# Shaping a minibinder for a Bacteroidota translation initiation factor

The binder covers a surface running from a lysine- and arginine-rich loop, across strands and a glycine-containing loop, to the end of a helix. The target is a translation initiation factor from Bacteroidota, possibly one domain of it, and the 83-residue binder meets it mainly with two helices. All structures and outcomes here are computed, not measured.

Target sequence: MKKKNNSGMVYSTNPNYTFEEQESSATTPEPEEQLLYVERDRKGRKGKTATLIAGFEGAEEDLKELARVLKAKCGVGGTAKNGEIIIQGDLRDKILGILQSEGYKVKKRGG

Starting binder: QRRRRRLSRRELRAYRRMLEELDEFDEEFMELWDFLDYIDDDGDESDEERELGRRLYRRYQRGRRRFHRPRRDYYDLRREENQ

Here is the predicted structure of the unmutated complex.
């Protein structure tokens, strides 16, 4: 994943395509520089609610890894969808704590 | 921080097992979630839809229980390390 020679070696040859992924990764802010929002999905689907995490900026693989961390720590299902994370259940407070422990600024929204 | 400490070999094995079960459990979750999106919450579902929903929910709950064991094993190991 990390090419050791951002400026050096990699390229001798291939111009821009390779760098697009690097630029995306290089623009991922540190957690403390991001503000995430945690909100409840208002749909009352037979009492099965979801928590939405929004506002993440960064590479898609970092989003998916964050989603896996949340699912594992919460013990429920979920997915990263459309640049956001959905976690089964009304777990806003627990997720707020997990994200804060990862260094993110977090606010509850919509609820 | 995000790698506060390195995982032992036993912890890593338990973590991988947990993630493998999570992947299977994710499929059961998505099946249920897609069904719930399809069925509006207006209360006009047929008897067949009601029975399918109960079957999908039971399947999801069984999958969640199956996932919980490797999950508990991993976090029990982590807890011992933090004490």
């Amino acid at each position: 994943m990390k090419k050791k020679n951002n400026s050096g070696m990699v390229y001798s040859t291939n111009p821009n395509y390779t760098f697009e992924e690097q630029e995306s990764s290089a623009t991922t802010p540190e957690p403390e520089e991001q503000l995430l929002y945690v909100e409840r999905d208002r749909k009352g689907r037979k009492g099965k609610t979801a928590t939405l995490i929004a506002g993440f900026e960064g590479a898609e693989e970092d989003l998916k890894e964050l989603a896996r961390v949340l699912k594992a720590k919460c013990g429920v299902g979920g997915t990263a969808k459309n640049g956001e994370i959905i976690i089964q259940g009304d777990l806003r407070d627990k997720i707020l704590g997990i994200l804060q422990s990862e260094g993110y600024k977090v606010k509850k929204r919509g609820g | 921080q995000r790698r506060r400490r390195r995982l032992s070999r036993r912890e890593l094995r338990a973590y991988r097992r947990m993630l493998e079960e999570l992947d299977e459990f994710d499929e059961e979750f998505m099946e249920l979630w897609d069904f719930l999106d399809y069925i509006d919450d207006d209360g006009d579902e047929s008897d067949e839809e009601r029975e399918l929903g109960r079957r999908l929910y039971r399947r999801y709950q069984r999958g969640r229980r199956r996932f919980h064991r490797p999950r508990r094993d991993y976090y029990d190991l982590r807890r011992e390390e933090n004490q």

Each step makes replacements in the binder and compares the result with the baseline, the best design so far. Only improvements carry forward.

## Step 1: Phe25→His

Phe25, in the binder's first helix, packs against target Val76 and Gly77. The variant is predicted to be strongly affinity-lowering. No reliable pose emerges, suggesting that a smaller, more polar ring covers this loop poorly.

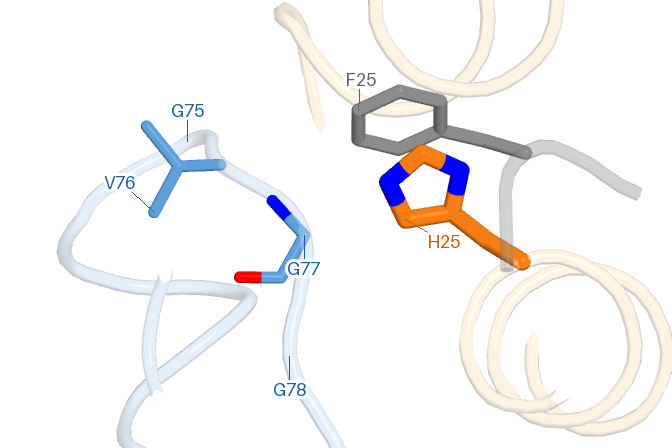
Phe25→His beside target Gly75 to Gly78, with the old side chain gray, the new one orange and target residues blue. Dashes in these pictures mark polar contacts in a single prediction; the discussion ignores those that don't recur across predictions.

## Step 2: Arg4→Asn

Arg4 lies in a loop near the binder's N-terminus, without lasting target contact. If tested, the variant should come out level with the baseline. Asparagine also stays clear, so the lost charge probably matters little.

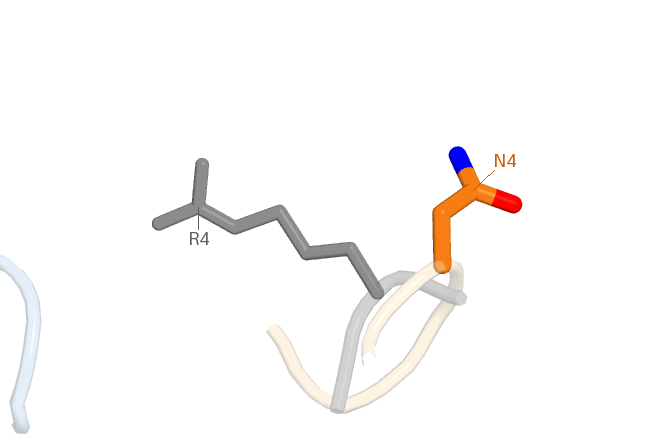
Arg4→Asn, with no target residue close enough to draw.

## Step 3: Arg4→Glu

This replacement reverses the charge of the same unengaged arginine. Swapping in glutamate is expected to leave an equally good binder. It finds no steady partner, so the target's basic residues seem out of reach.

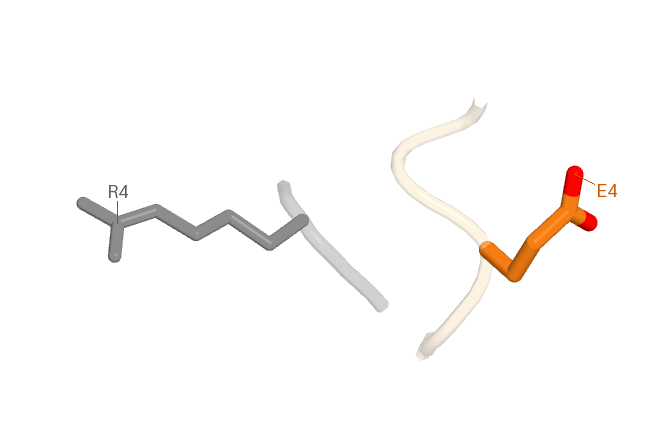
Arg4→Glu, with no target residue within drawing range.

## Step 4: Leu22→Trp

Leu22, in the first helix, rests against target Lys71. The replacement is modelled as affinity-lowering. The complex becomes uncertain, perhaps because an indole is too bulky for a space that suits leucine.

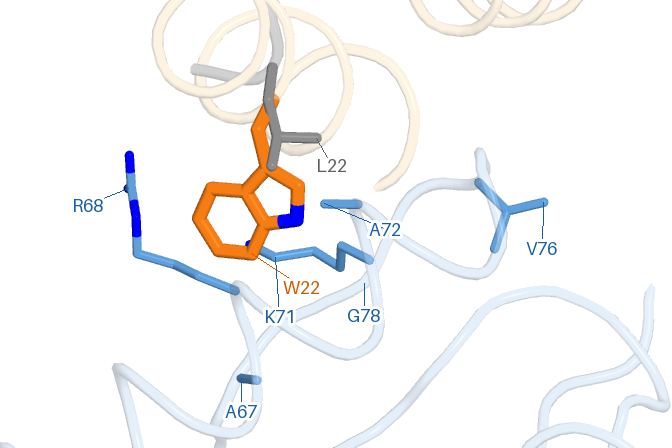
Leu22→Trp overlaid on the baseline pose, near target Arg68, Lys71 and Ala72.

## Step 5: Tyr60→Phe

Tyr60, in the second helix, hydrogen-bonds to target Gln88. Phenylalanine should come out even with the baseline in predicted binding. Lacking the hydroxyl, the ring only grazes Gln88; the pose shifts, and binder Arg64 loses its hydrogen bond to the target's Gly75 backbone. Both bonds appear dispensable here.

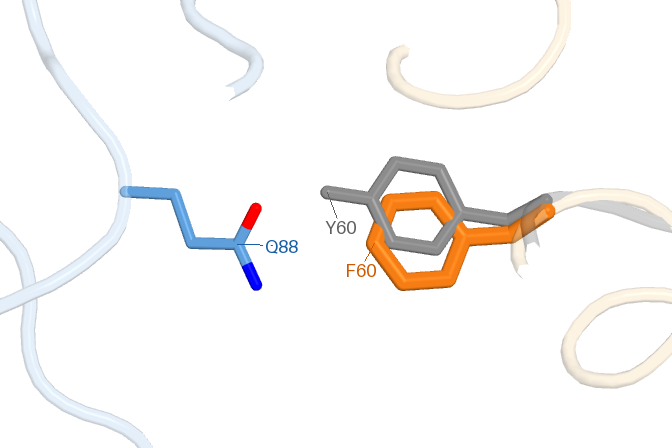
Tyr60→Phe beside target Gln88.

## Step 6: Arg4→Tyr

An aromatic ring now replaces Arg4, which has no steady partner. The swap is predicted to leave binding about the same. Tyrosine makes no lasting contact either, consistent with a position outside the interface.

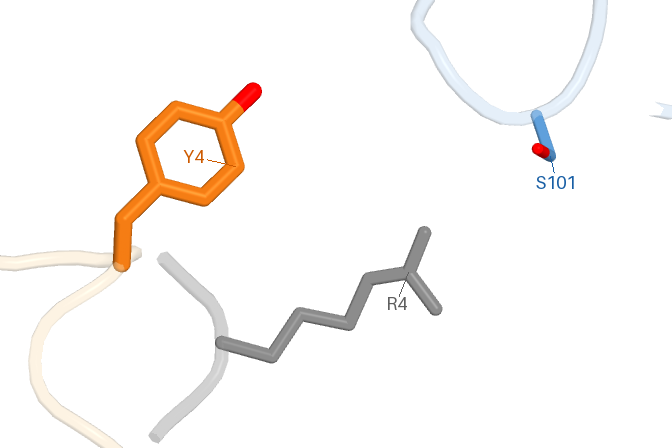
Arg4→Tyr with target Ser101.

## Step 7: Phe67→Ala

Phe67, in the second helix, lies against target Gly75. The variant is computed to be severely affinity-lowering, and it cannot be placed with confidence. Glycine leaves its backbone accessible to a flat ring, and alanine's methyl group probably cannot supply that cover.

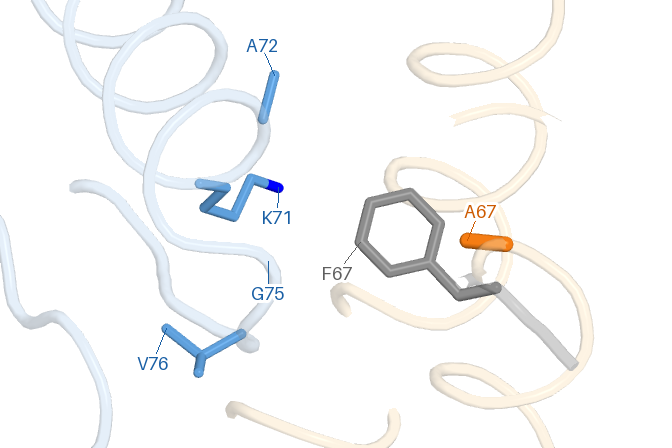
Phe67→Ala near target Lys71, Ala72, Gly75 and Val76.

## Step 8: Arg64→Tyr

Arg64, in the second helix, hydrogen-bonds to the backbone of target Gly75. If tested, the variant should finish ahead, and it becomes the baseline. Tyr64 only brushes Gly75, and binder Leu36 loses its packing on target Arg45. These contacts do not explain the gain.

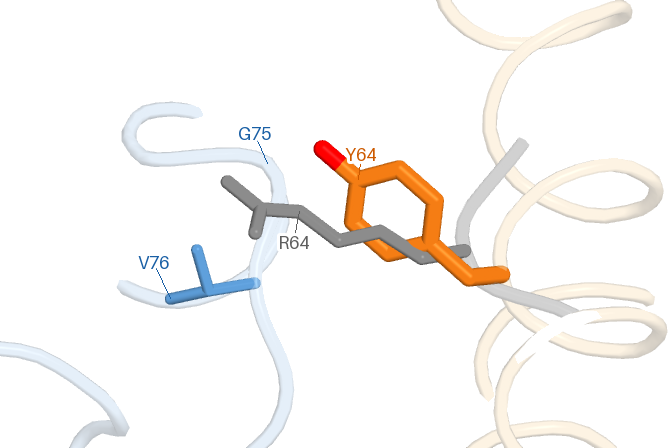
Arg64→Tyr beside target Gly75 and Val76.

## Step 9: Asp23→Trp and Arg71→Tyr

Asp23, in the first helix, forms a salt bridge with target Arg68. Binder Arg71, in the second, hydrogen-bonds to the backbone of target Ala72 and Lys73 and packs on Gly75. Swapping both is expected to leave a much weaker binder. No dependable pose remains, and losing either set of polar contacts could be responsible.

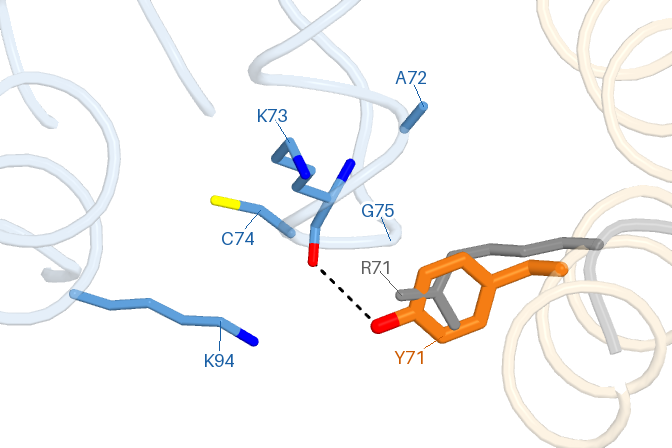
Arg71→Tyr near target Ala72 to Gly75 and Lys94.

## Step 10: Asp23→Lys

This replacement reverses the charge of Asp23, the partner of target Arg68. It is predicted to be sharply affinity-lowering. Lys23 holds no steady contact, the pose moves, and binder His68 loses the hydrogen bond and packing it makes with target Gly75 in the baseline. The broken salt bridge, perhaps with added repulsion, is the likely cause.

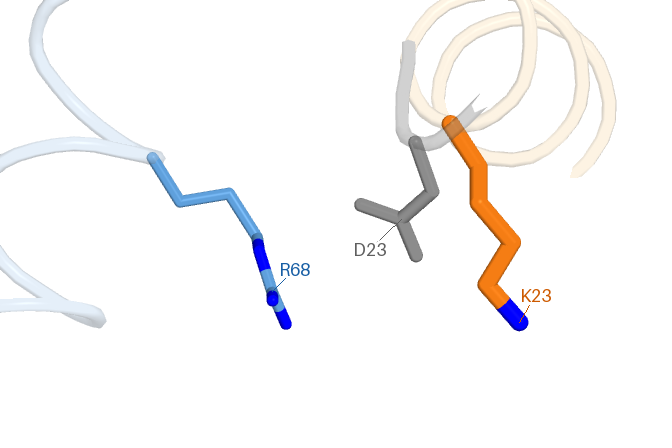
Asp23→Lys beside target Arg68.

## Step 11: Phe25→Leu and Phe29→Gln

In this baseline Phe25 lightly touches target Val76 and Gly77, while Phe29, a helical turn away, packs on Gly77, Gly78 and Gln88. The pair should fall far behind in predicted binding. The binder's placement becomes unreliable, plausibly because the glycines lose their aromatic cover, though the two effects cannot be separated.

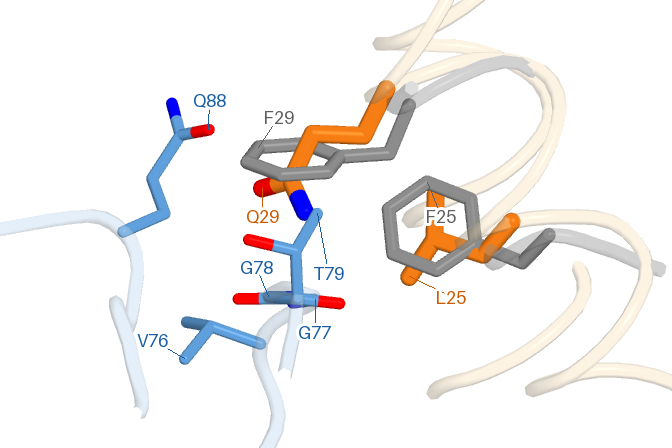
Phe25→Leu and Phe29→Gln near target Val76 to Thr79 and Gln88.

## Step 12: Phe25→Lys

Phe25, with its light touch on target Val76 and Gly77, is now changed alone. Lysine is expected to leave a far weaker binder, and no trustworthy complex forms. A flexible, charged chain seems a poor substitute for the ring, which may also support the binder's own fold.

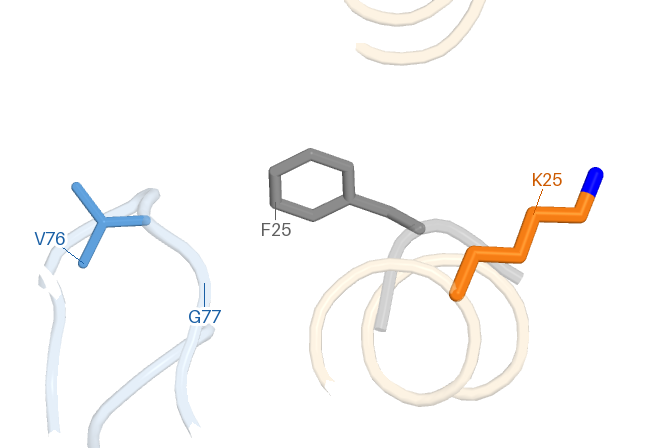
Phe25→Lys overlaid on the baseline pose, beside target Val76 and Gly77.

## Step 13: Phe25→His and Arg71→Asp

Phe25 skims target Val76 and Gly77, while binder Arg71 bonds to the Ala72 and Lys73 backbone and packs on Gly75. The combination is modelled as heavily affinity-lowering, with no settled pose. His25 was already damaging on its own in the starting design, so this says little about aspartate.

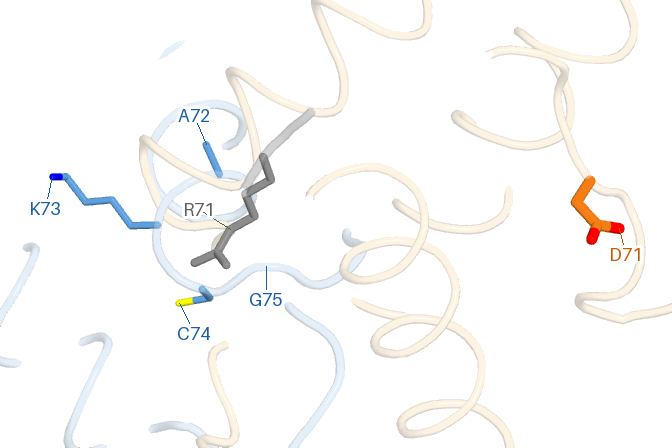
Arg71→Asp overlaid on the baseline pose, near target Ala72 to Gly75.

## Step 14: Leu19→Gln and Asp40→Met

Leu19, in the first helix, packs on target Arg68, and Asp40, in a binder loop, lies against target Lys46. If tested, the variant should trail the baseline by a wide margin. Its pose is unresolved. Lost nonpolar packing, lost negative charge beside the basic loop, or both may account for this.

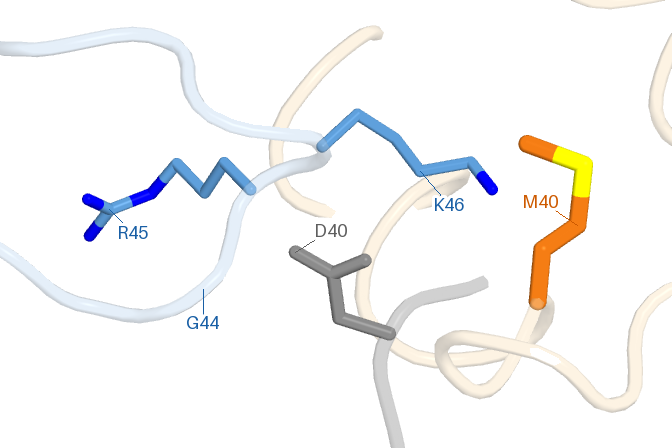
Asp40→Met overlaid on the baseline pose, near target Gly44, Arg45 and Lys46.

## Step 15: Leu19→Tyr and Phe35→Trp

Leu19 rests on target Arg68, while Phe35, farther along the first helix, has no lasting target contact. Swapping both is predicted to give a stronger binder, and the pair enters the baseline.

Tyr19 packs on both Arg68 and Ala72, while Trp35 remains unengaged. Binder Leu36 gains packing on target Arg45 and Lys46. Binder Asp26 stops packing on target Lys71, and His68 loses its hold on Gly75. The broader reach of tyrosine may help, but neither replacement is tried alone.

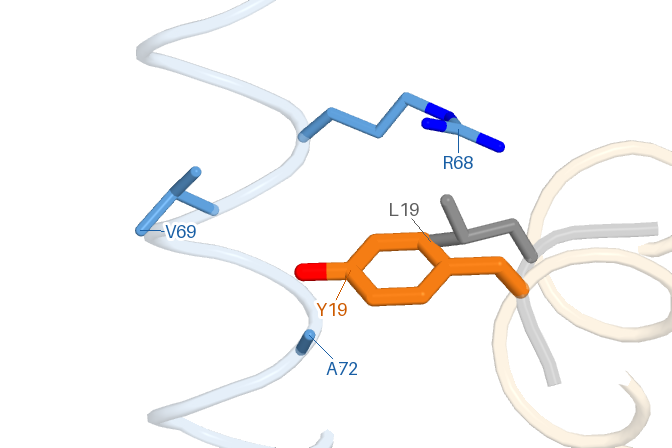
Leu19→Tyr beside target Arg68, Val69 and Ala72.

## Step 16: Arg71→Asn

Binder Arg71 hydrogen-bonds to the backbone of target Ala72 and Lys73 and packs on Gly75, despite the like charge of Lys94 nearby. The variant is computed to be drastically affinity-lowering, with no credible pose. Carbonyls at a helix end suit a positive hydrogen-bond donor, and arginine's reach and charge probably outweigh any repulsion.

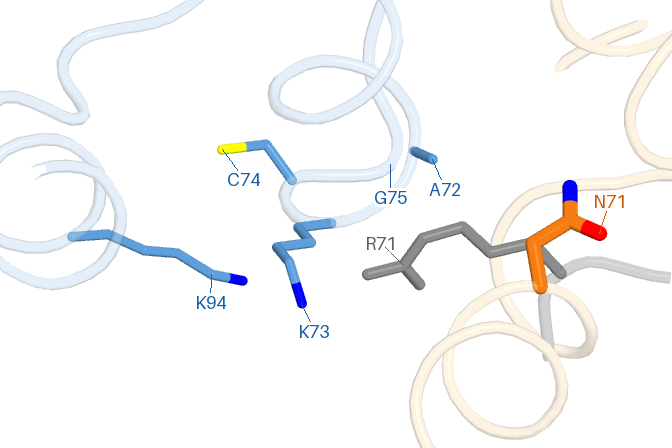
Arg71→Asn overlaid on the baseline pose, near target Ala72 to Gly75 and Lys94.

## Step 17: Glu28→Pro

Glu28 sits within the first helix and has no steady target partner. Proline should come out ahead in predicted binding, and it joins the baseline. Pro28 makes no lasting contact either, but binder His68 regains its hydrogen bond and packing with target Gly75. Proline usually disturbs helices, so a subtle change in shape may be involved, although the cause is unclear.

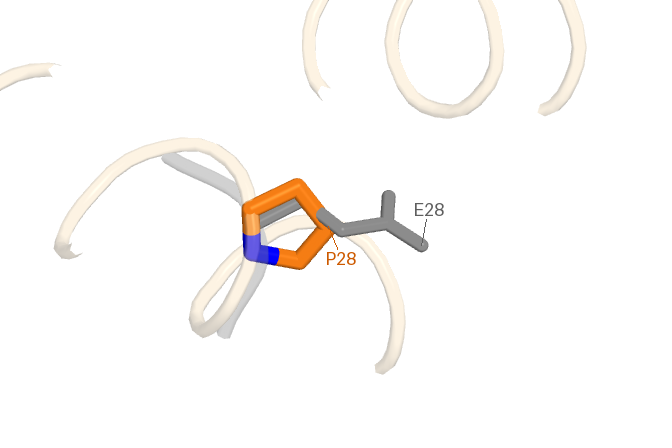
Glu28→Pro, with no target residue near enough to draw.

## Step 18: Phe29→His

Phe29 covers target Gly77, Gly78 and Gln88. Swapping in histidine is expected to leave a weaker binder. His29 still packs on the glycines and adds a hydrogen bond to the Gly78 backbone, but no longer packs on Gln88. Binder Trp33 gains packing on Gln88 and Phe67 on Ala72, while Leu36 leaves Arg45. The larger nonpolar ring seems worth more than the new bond.

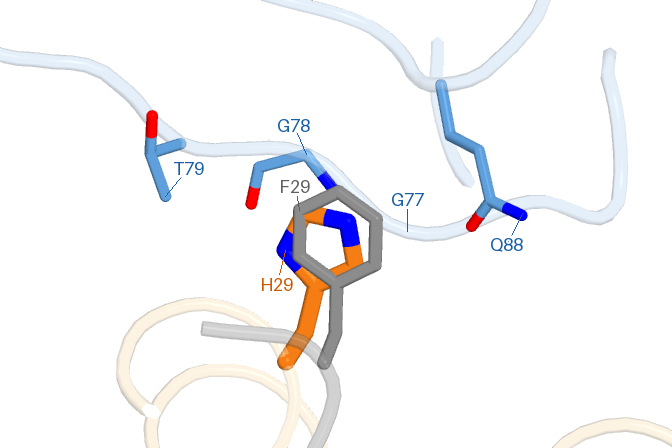
Phe29→His near target Gly77, Gly78, Thr79 and Gln88.

## Step 19: Asp26→Gln and Tyr75→Asp

Asp26, in the first helix, forms a salt bridge with target Lys71, and binder Tyr75, in the second, just reaches target Ala72 and Lys73. The pair is predicted to be strongly affinity-lowering, and the docking becomes uncertain. The lost salt bridge is a plausible cause, but a contribution from Tyr75→Asp cannot be excluded.

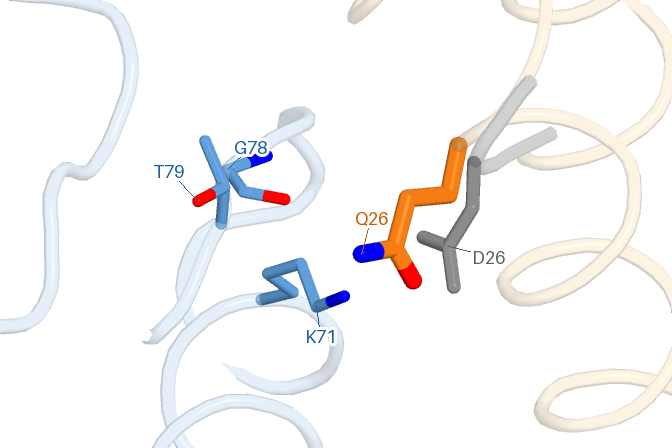
Asp26→Gln overlaid on the baseline pose, near target Lys71, Gly78 and Thr79.

## The resulting design

The best design comes from step 17 and carries Leu19→Tyr, Glu28→Pro, Phe35→Trp and Arg64→Tyr. It is predicted to bind far better than the start, with a confidently modelled interface.

Final binder: QRRRRRLSRRELRAYRRMYEELDEFDEPFMELWDWLDYIDDDGDESDEERELGRRLYRRYQRGYRRFHRPRRDYYDLRREENQ

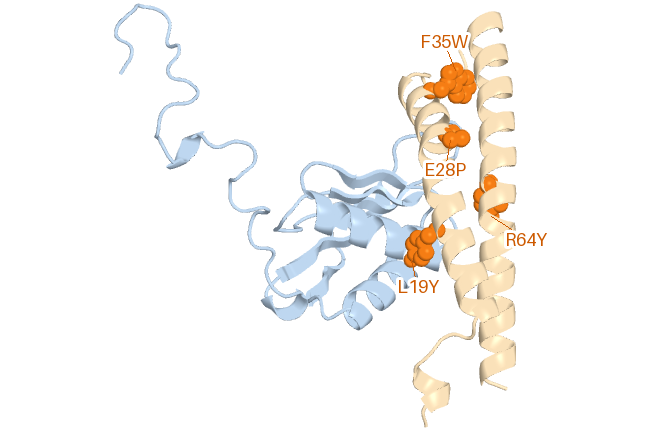
The whole complex, with the target pale blue, the binder pale orange and the side chains that differ from the start as orange spheres.

## What this target wants from a binder

The predictions favor aromatic cover over the target's glycines, with binder Phe25 and Phe29 on Gly77 and Phe67 on Gly75. Along the target helix they favor a moderately sized nonpolar side chain such as Leu22, and arginine at binder position 71 to bond with the backbone at the helix end. Tyr19 and Trp35 are favored as a pair, and Tyr64 and Pro28 help for reasons that remain uncertain.

Acidic side chains complement the basic surface. Binder Asp23 pairs with target Arg68 and, on less direct evidence, Asp26 is worth keeping opposite Lys71. In the modelled complex Asp37 and Glu45 also pair with target Arg45 and Lys46, with binder Trp33 and Leu36 packing nearby, although none of these is varied.

Position 4 tolerates every replacement tried, and Tyr60 can spare its hydroxyl in the starting design. The predictions argue against polar or small substitutes for the interface phenylalanines, tryptophan at position 22, positive charge at 23 and a shorter side chain at 71.